# Side-chain replacements in a minibinder against a rhodanese domain

The target was a rhodanese domain-containing protein from Pseudomonadota.

Target sequence: MNRITSCELMEWQTAGRSFTLLDVRREAVRAADAAVIADAHWLDPESVLRWKDSVPRDRPVVLYCAHGHEISQGIAATLEAMGLDARYLVDGFSGWRDAGRPTQGL

Starting binder sequence: DEEDEEEEREFRREFREFMRGLIEILEEYPDYREAREAVDEFLSDFVRERGFPRDQYEPIVRQARAMLRIIFAAEGGRLDDEDFDD

All structures and effects on binding were computed rather than measured.

## 1. Q63->M + I70->D + A73->M

Binding was modelled for Q63->M + I70->D + A73->M, which hurt it severely. In the starting design, binder I70 on helix 3 rested against target P45 and I71, loop residue A73 met target E46, and Q63 only grazed the target. The variant could not be placed reliably, so its contacts were unknown. The starting design remained the template, the best design so far and the basis for the next variant.

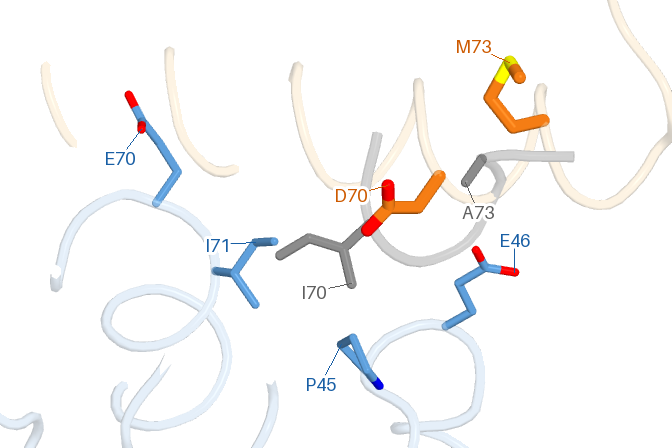
I70->D + A73->M laid onto the template's pose, with old side chains gray, new ones orange, and target P45, E46, E70 and I71 blue. Only one of the repeated predictions is pictured each time, with dashes for its possible hydrogen bonds; the text follows the consensus of the predictions, so the two can differ.

## 2. I70->D

The I70->D replacement alone sharply weakened predicted binding. Again no reliable complex emerged, so this replacement was enough to account for the previous result. Aspartate probably suited the site poorly because it brought a charge to the nonpolar surface of target P45 and I71.

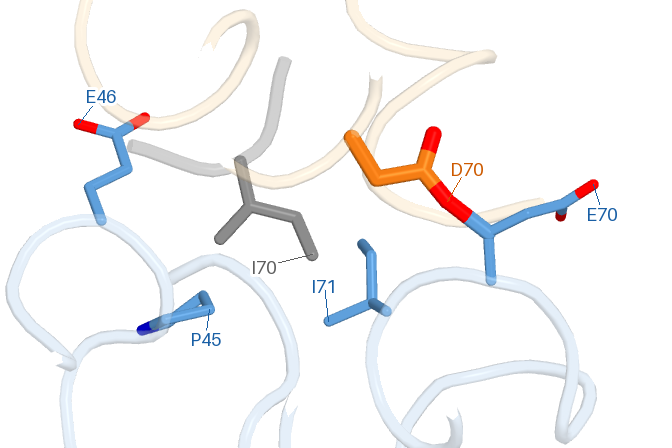
I70->D with target P45, E46, E70 and I71.

## 3. R12->K + L79->E + D86->A

The R12->K + L79->E + D86->A variant was predicted to bind more tightly than the template, and took its place. At the binder's C terminus, D86 had made a backbone hydrogen bond to target H69 but lay near the negative target E70. A86 instead leaned on target H67, and binder D85 gained contact with target V29.

K12 in helix 1 gave up arginine's hydrogen bond to target N2 and salt bridge to target E80, while loop position 79 lost a faint contact with target R26. Relief of charge repulsion may have helped, but no replacement was isolated.

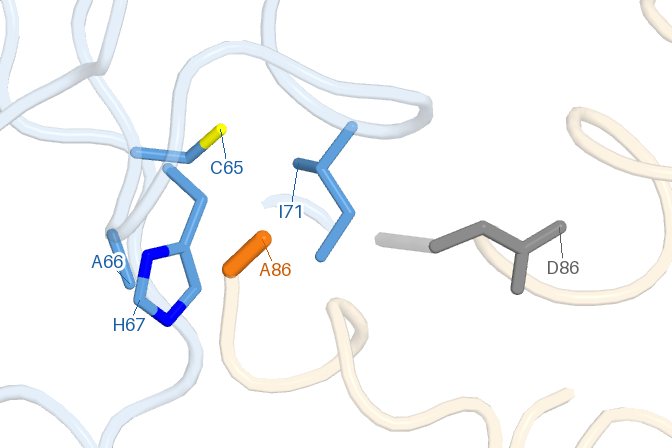
D86->A, with the old binder laid onto the new pose, beside target C65, A66, H67 and I71.

## 4. M19->Y + D85->F + A86->I

Binding was computed for M19->Y + D85->F + A86->I, which hurt it greatly. In helix 1, M19 had touched target A77, and Y19 also reached target G74 and T78. The binder's tail let go of target V29 and H67, although its R62 gained a salt bridge to target E70. Either crowding by tyrosine or release of the tail could have been responsible, and the template was kept.

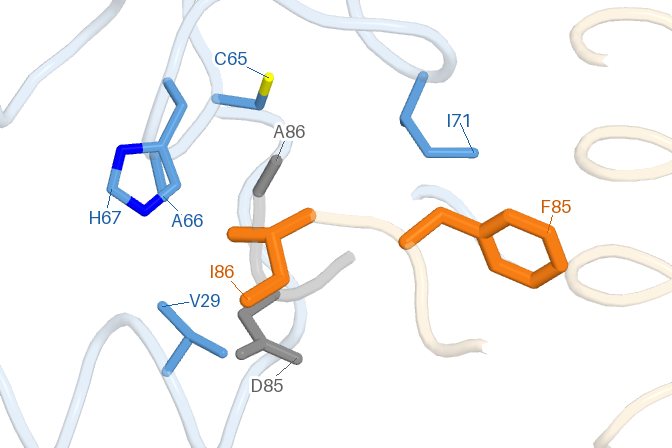
D85->F + A86->I with target V29, C65, A66, H67 and I71.

## 5. Q63->I

The Q63->I replacement was about neutral for predicted binding and was not retained. Isoleucine turned glancing contacts from helix 3 into firmer packing against target M1, Q73 and G74, while binder R69 lost its salt bridge to target E70. The gain and loss may have cancelled.

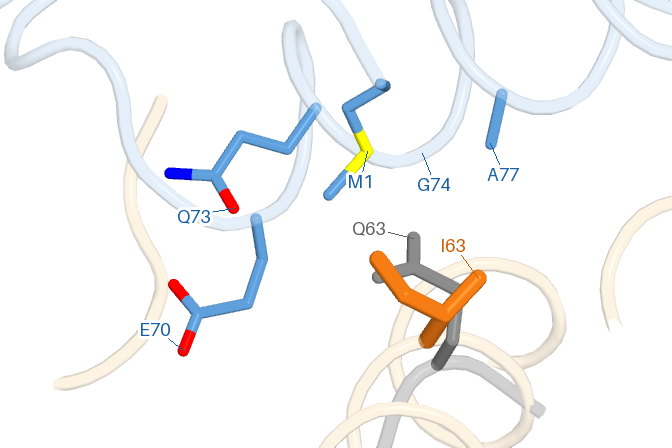
Q63->I with target M1, E70, Q73, G74 and A77.

## 6. I23->W + I70->K + I71->L

The I23->W + I70->K + I71->L variant was predicted to bind far less tightly than the template and was dropped. Binder I23 in helix 1 had contacted target T78, while binder I70 and I71 covered target P45, I71, V48 and L49. No trustworthy arrangement was found for the variant. A charge at position 70 was again a plausible cause, though the bulky tryptophan or differently branched leucine could have contributed.

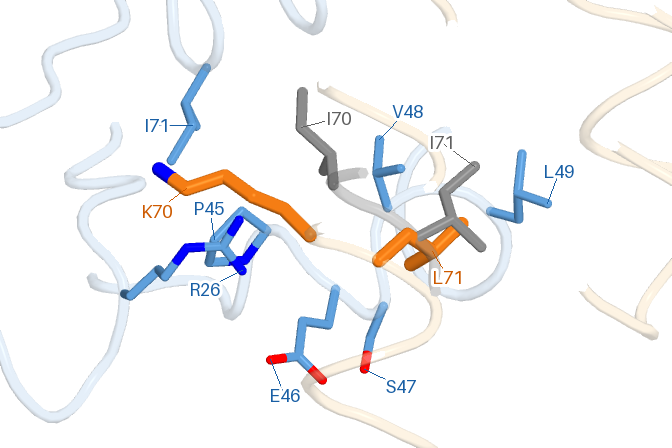
Binder I70->K + I71->L laid onto the template's pose, with target R26, P45, E46, S47, V48, L49 and I71.

## 7. I71->H + A73->K + F84->D

Binding was modelled for I71->H + A73->K + F84->D, which hurt it badly, so the template stood. Binder H71 kept target L49 but lost target V48, and K73 left target E46 for the like-charged target R26. In the tail, D84 formed a salt bridge with that arginine, which F84 had only brushed.

Elsewhere, binder Q63 gained a hydrogen bond to the target G74 backbone, while E27 and D85 lost packing against target L49 and V29. Poorer nonpolar coverage and repulsion apparently outweighed the new polar contacts.

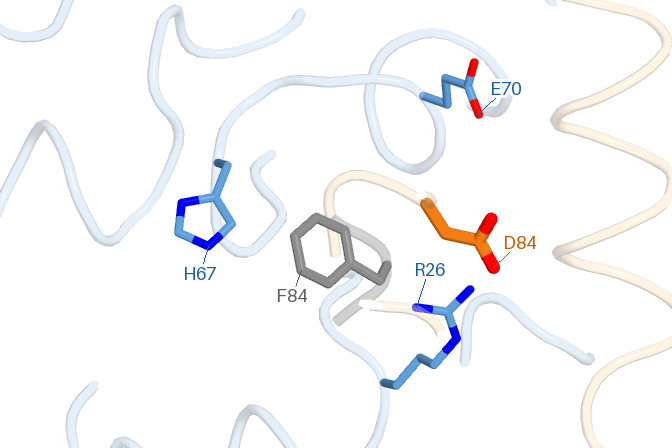
F84->D with target R26, H67 and E70.

## 8. I23->V + R69->K + A86->V

The I23->V + R69->K + A86->V replacements hurt predicted binding and were discarded. The shorter V23 scarcely reached target T78, and K69 in helix 3 lacked arginine's salt bridge to target E70. V86 only skimmed target H67 and H69, and binder D85 left target V29. Each replacement looked conservative, yet a contact loosened at every site.

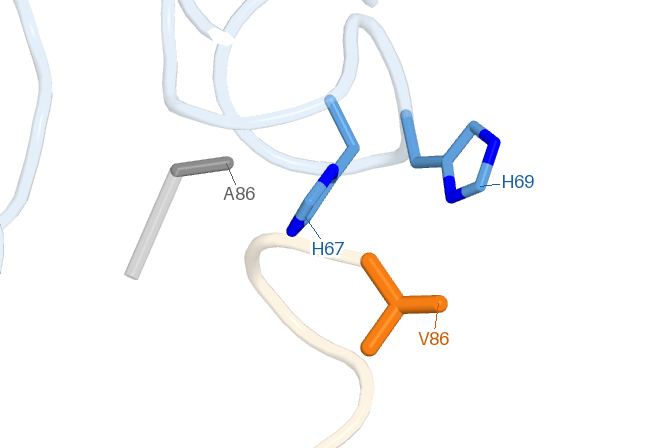
A86->V, with the old binder laid onto the new pose, beside target H67 and H69.

## 9. F15->Y

The F15->Y variant was expected to bind less tightly than the template, which stayed unchanged. This helix 1 ring still lay against target A77 and now also met target M1, while binder D85 lost target V29. The contacts did not clearly explain the decline; partly burying the added hydroxyl may have been costly.

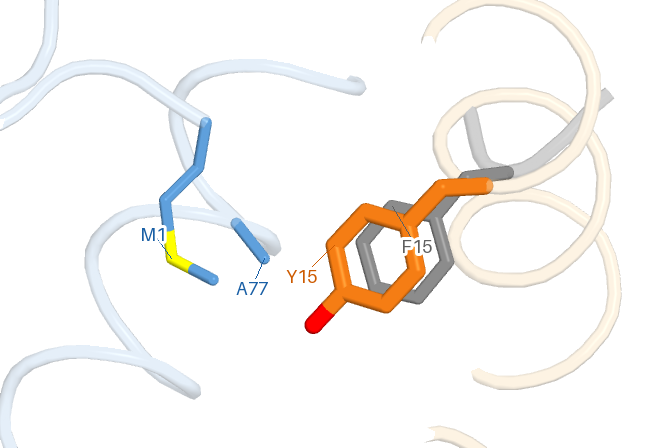
F15->Y with target M1 and A77.

## 10. A73->P

Binding was computed for A73->P, which helped it, and proline entered the template. Both residues sat against target E46, while binder D85 traded target V29 for a hydrogen bond to the target H67 backbone. Proline restricts backbone motion, so it may have held the loop after helix 3 in a shape suited to the target.

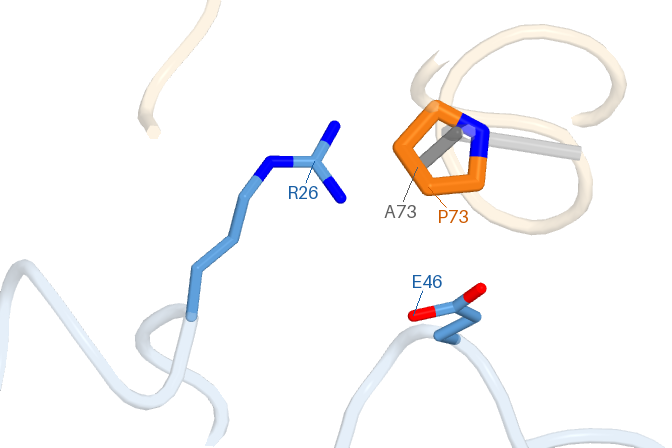
A73->P with target R26 and E46.

## 11. Y57->R + P59->H + Q63->I

The Y57->R + P59->H + Q63->I replacements, all in helix 3, helped predicted binding and were carried forward. Position 57 had no lasting target contact before or after, H59 just reached target M1, and I63 settled onto target Q73 and G74, which glutamine had grazed. Binder F15 gained packing against target A77, while R20 lost packing against target A81. Since Q63->I alone had been neutral on an earlier template, the gain could not simply be assigned to it.

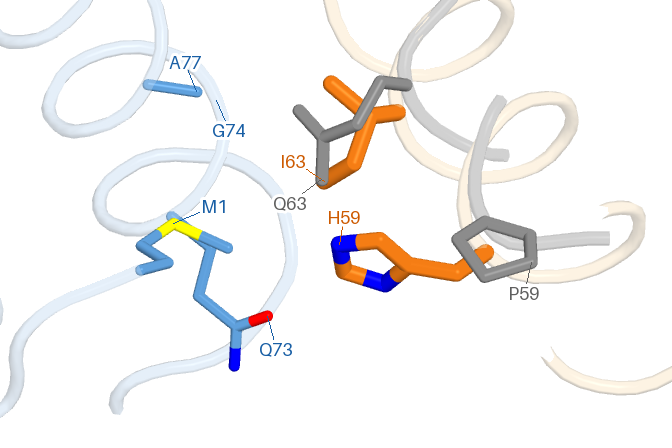
P59->H + Q63->I with target M1, Q73, G74 and A77.

## 12. M67->Y

The M67->Y variant was predicted to bind much less tightly than the template, so methionine stayed. Tyrosine kept the helix 3 contact with target G74 and added a hydrogen bond to target T78. However, binder R62 and I63 lost their interactions with target Q73, and binder I71 lost target V48. Glycine lets a partner helix approach closely, and the rigid ring probably disturbed that fit.

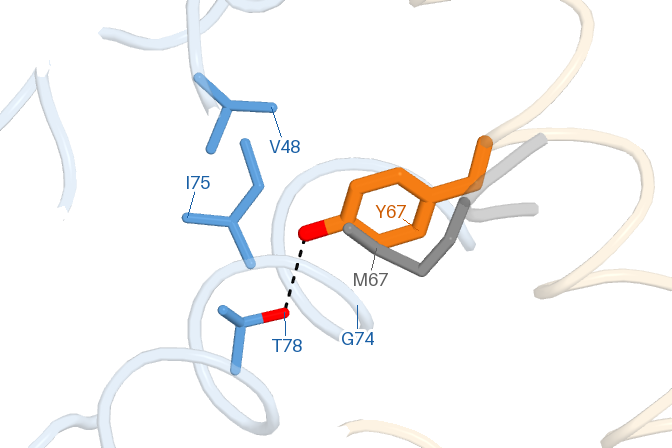
M67->Y with target V48, G74, I75 and T78.

## 13. E49->R + R62->Y + R65->K

Binding was modelled for E49->R + R62->Y + R65->K, which neither helped nor hurt it appreciably. Positions 49 in helix 2 and 65 in helix 3 never steadily engaged the target. R62 had made a salt bridge to target E70 and a hydrogen bond to target Q73; Y62 instead lay against that glutamate and hydrogen-bonded to its backbone. The exchange seemed roughly even, and the template was kept.

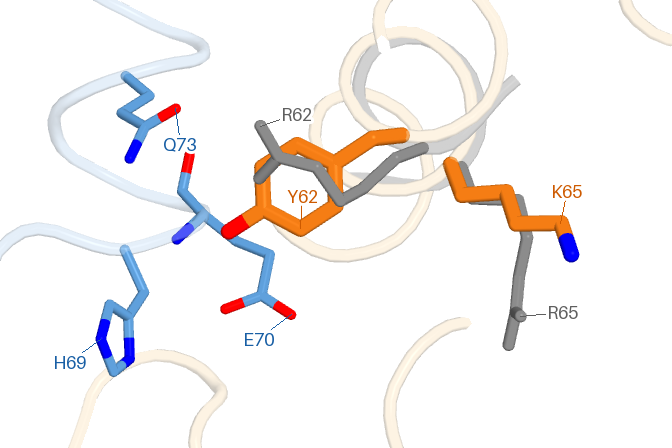
R62->Y + R65->K with target H69, E70 and Q73.

## 14. E5->R

The E5->R replacement was essentially neutral for predicted binding and was not adopted. Neither side chain engaged the target from this early part of helix 1, which probably explained why reversing the charge mattered little.

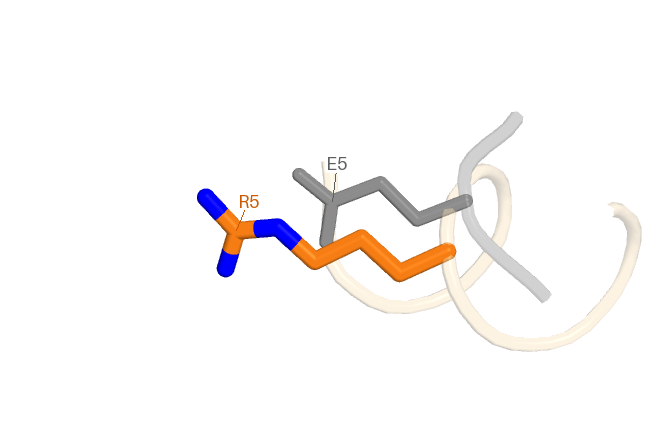
E5->R, with no target residue near enough to draw.

## 15. E5->R + I60->M + R62->Y

The E5->R + I60->M + R62->Y variant was predicted to bind about as tightly as the template and did not replace it. Positions 5 and 60, the latter in helix 3, stayed without stable target contacts. Y62 again swapped arginine's interactions for packing and a hydrogen bond at target E70, suggesting that either residue could serve.

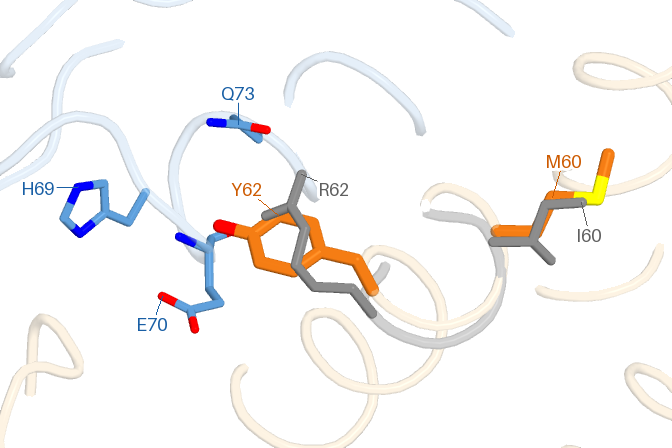
I60->M + R62->Y with target H69, E70 and Q73.

## 16. E7->R + D85->L + A86->D

Binding was computed for E7->R + D85->L + A86->D, which left it about the same, and the template stood. Position 7 in helix 1 remained outside the interface. L85 exchanged packing and a salt bridge at target R26 for contact with target H69, while D86 lost alanine's hold on target H67 and H69. Binder E82 newly touched and hydrogen-bonded to target H67, and R62 added packing against target E70, perhaps compensating.

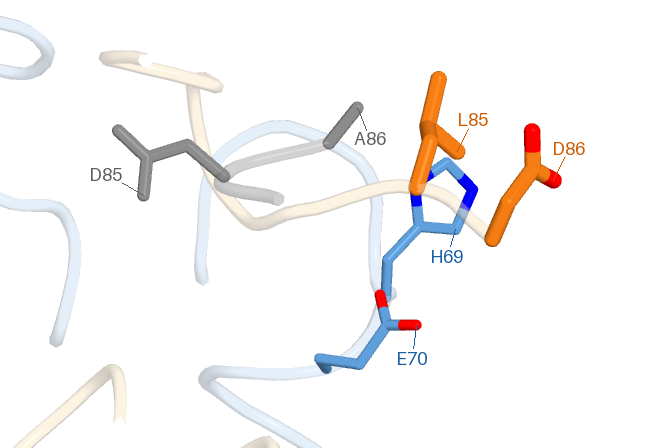
D85->L + A86->D, with the old binder laid onto the new pose, beside target H69 and E70.

## What the predictions favored

Variant 11 was the best overall, with a confidently modelled interface and far better predicted binding than the start. It carried R12->K + Y57->R + P59->H + Q63->I + A73->P + L79->E + D86->A.

Final binder sequence: DEEDEEEEREFKREFREFMRGLIEILEEYPDYREAREAVDEFLSDFVRERGFPRDQREHIVRIARAMLRIIFPAEGGREDDEDFDA

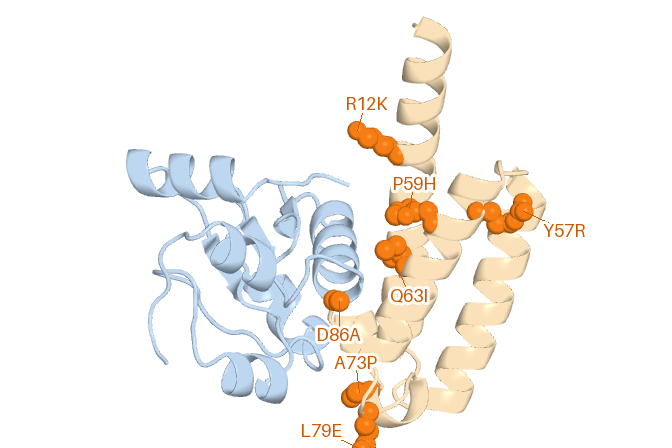
The final complex, with the target pale blue, the binder pale orange, and side chains that differ from the start as orange spheres.

The predictions favored a closely fitting nonpolar face on helix 3: I70 against target P45 and I71, binder I71 against target V48 and L49, and flexible M67 over target G74, with I63 and A66 alongside. Helix 1 extended this face through F15 and M19 at target A77 and I23 at target T78, while E27 paired with target K52. Proline was preferred to alanine at binder position 73, beside target E46.

The edges allowed more variety. Binder position 62 accepted arginine or tyrosine near target E70. In the tail, F84 and D85 met target R26 and a small A86 met target H67 and H69, although another tail arrangement fared similarly.

The clearest things to avoid were aspartate, and probably any charge, at binder position 70, and tyrosine at 67 or 15. Tyrosine at 19, resizing 23, histidine at 71 and lysine at 73 were suspect only as parts of combinations. Added hydrogen bonds or salt bridges did not rescue predicted binding when the central packing was disturbed.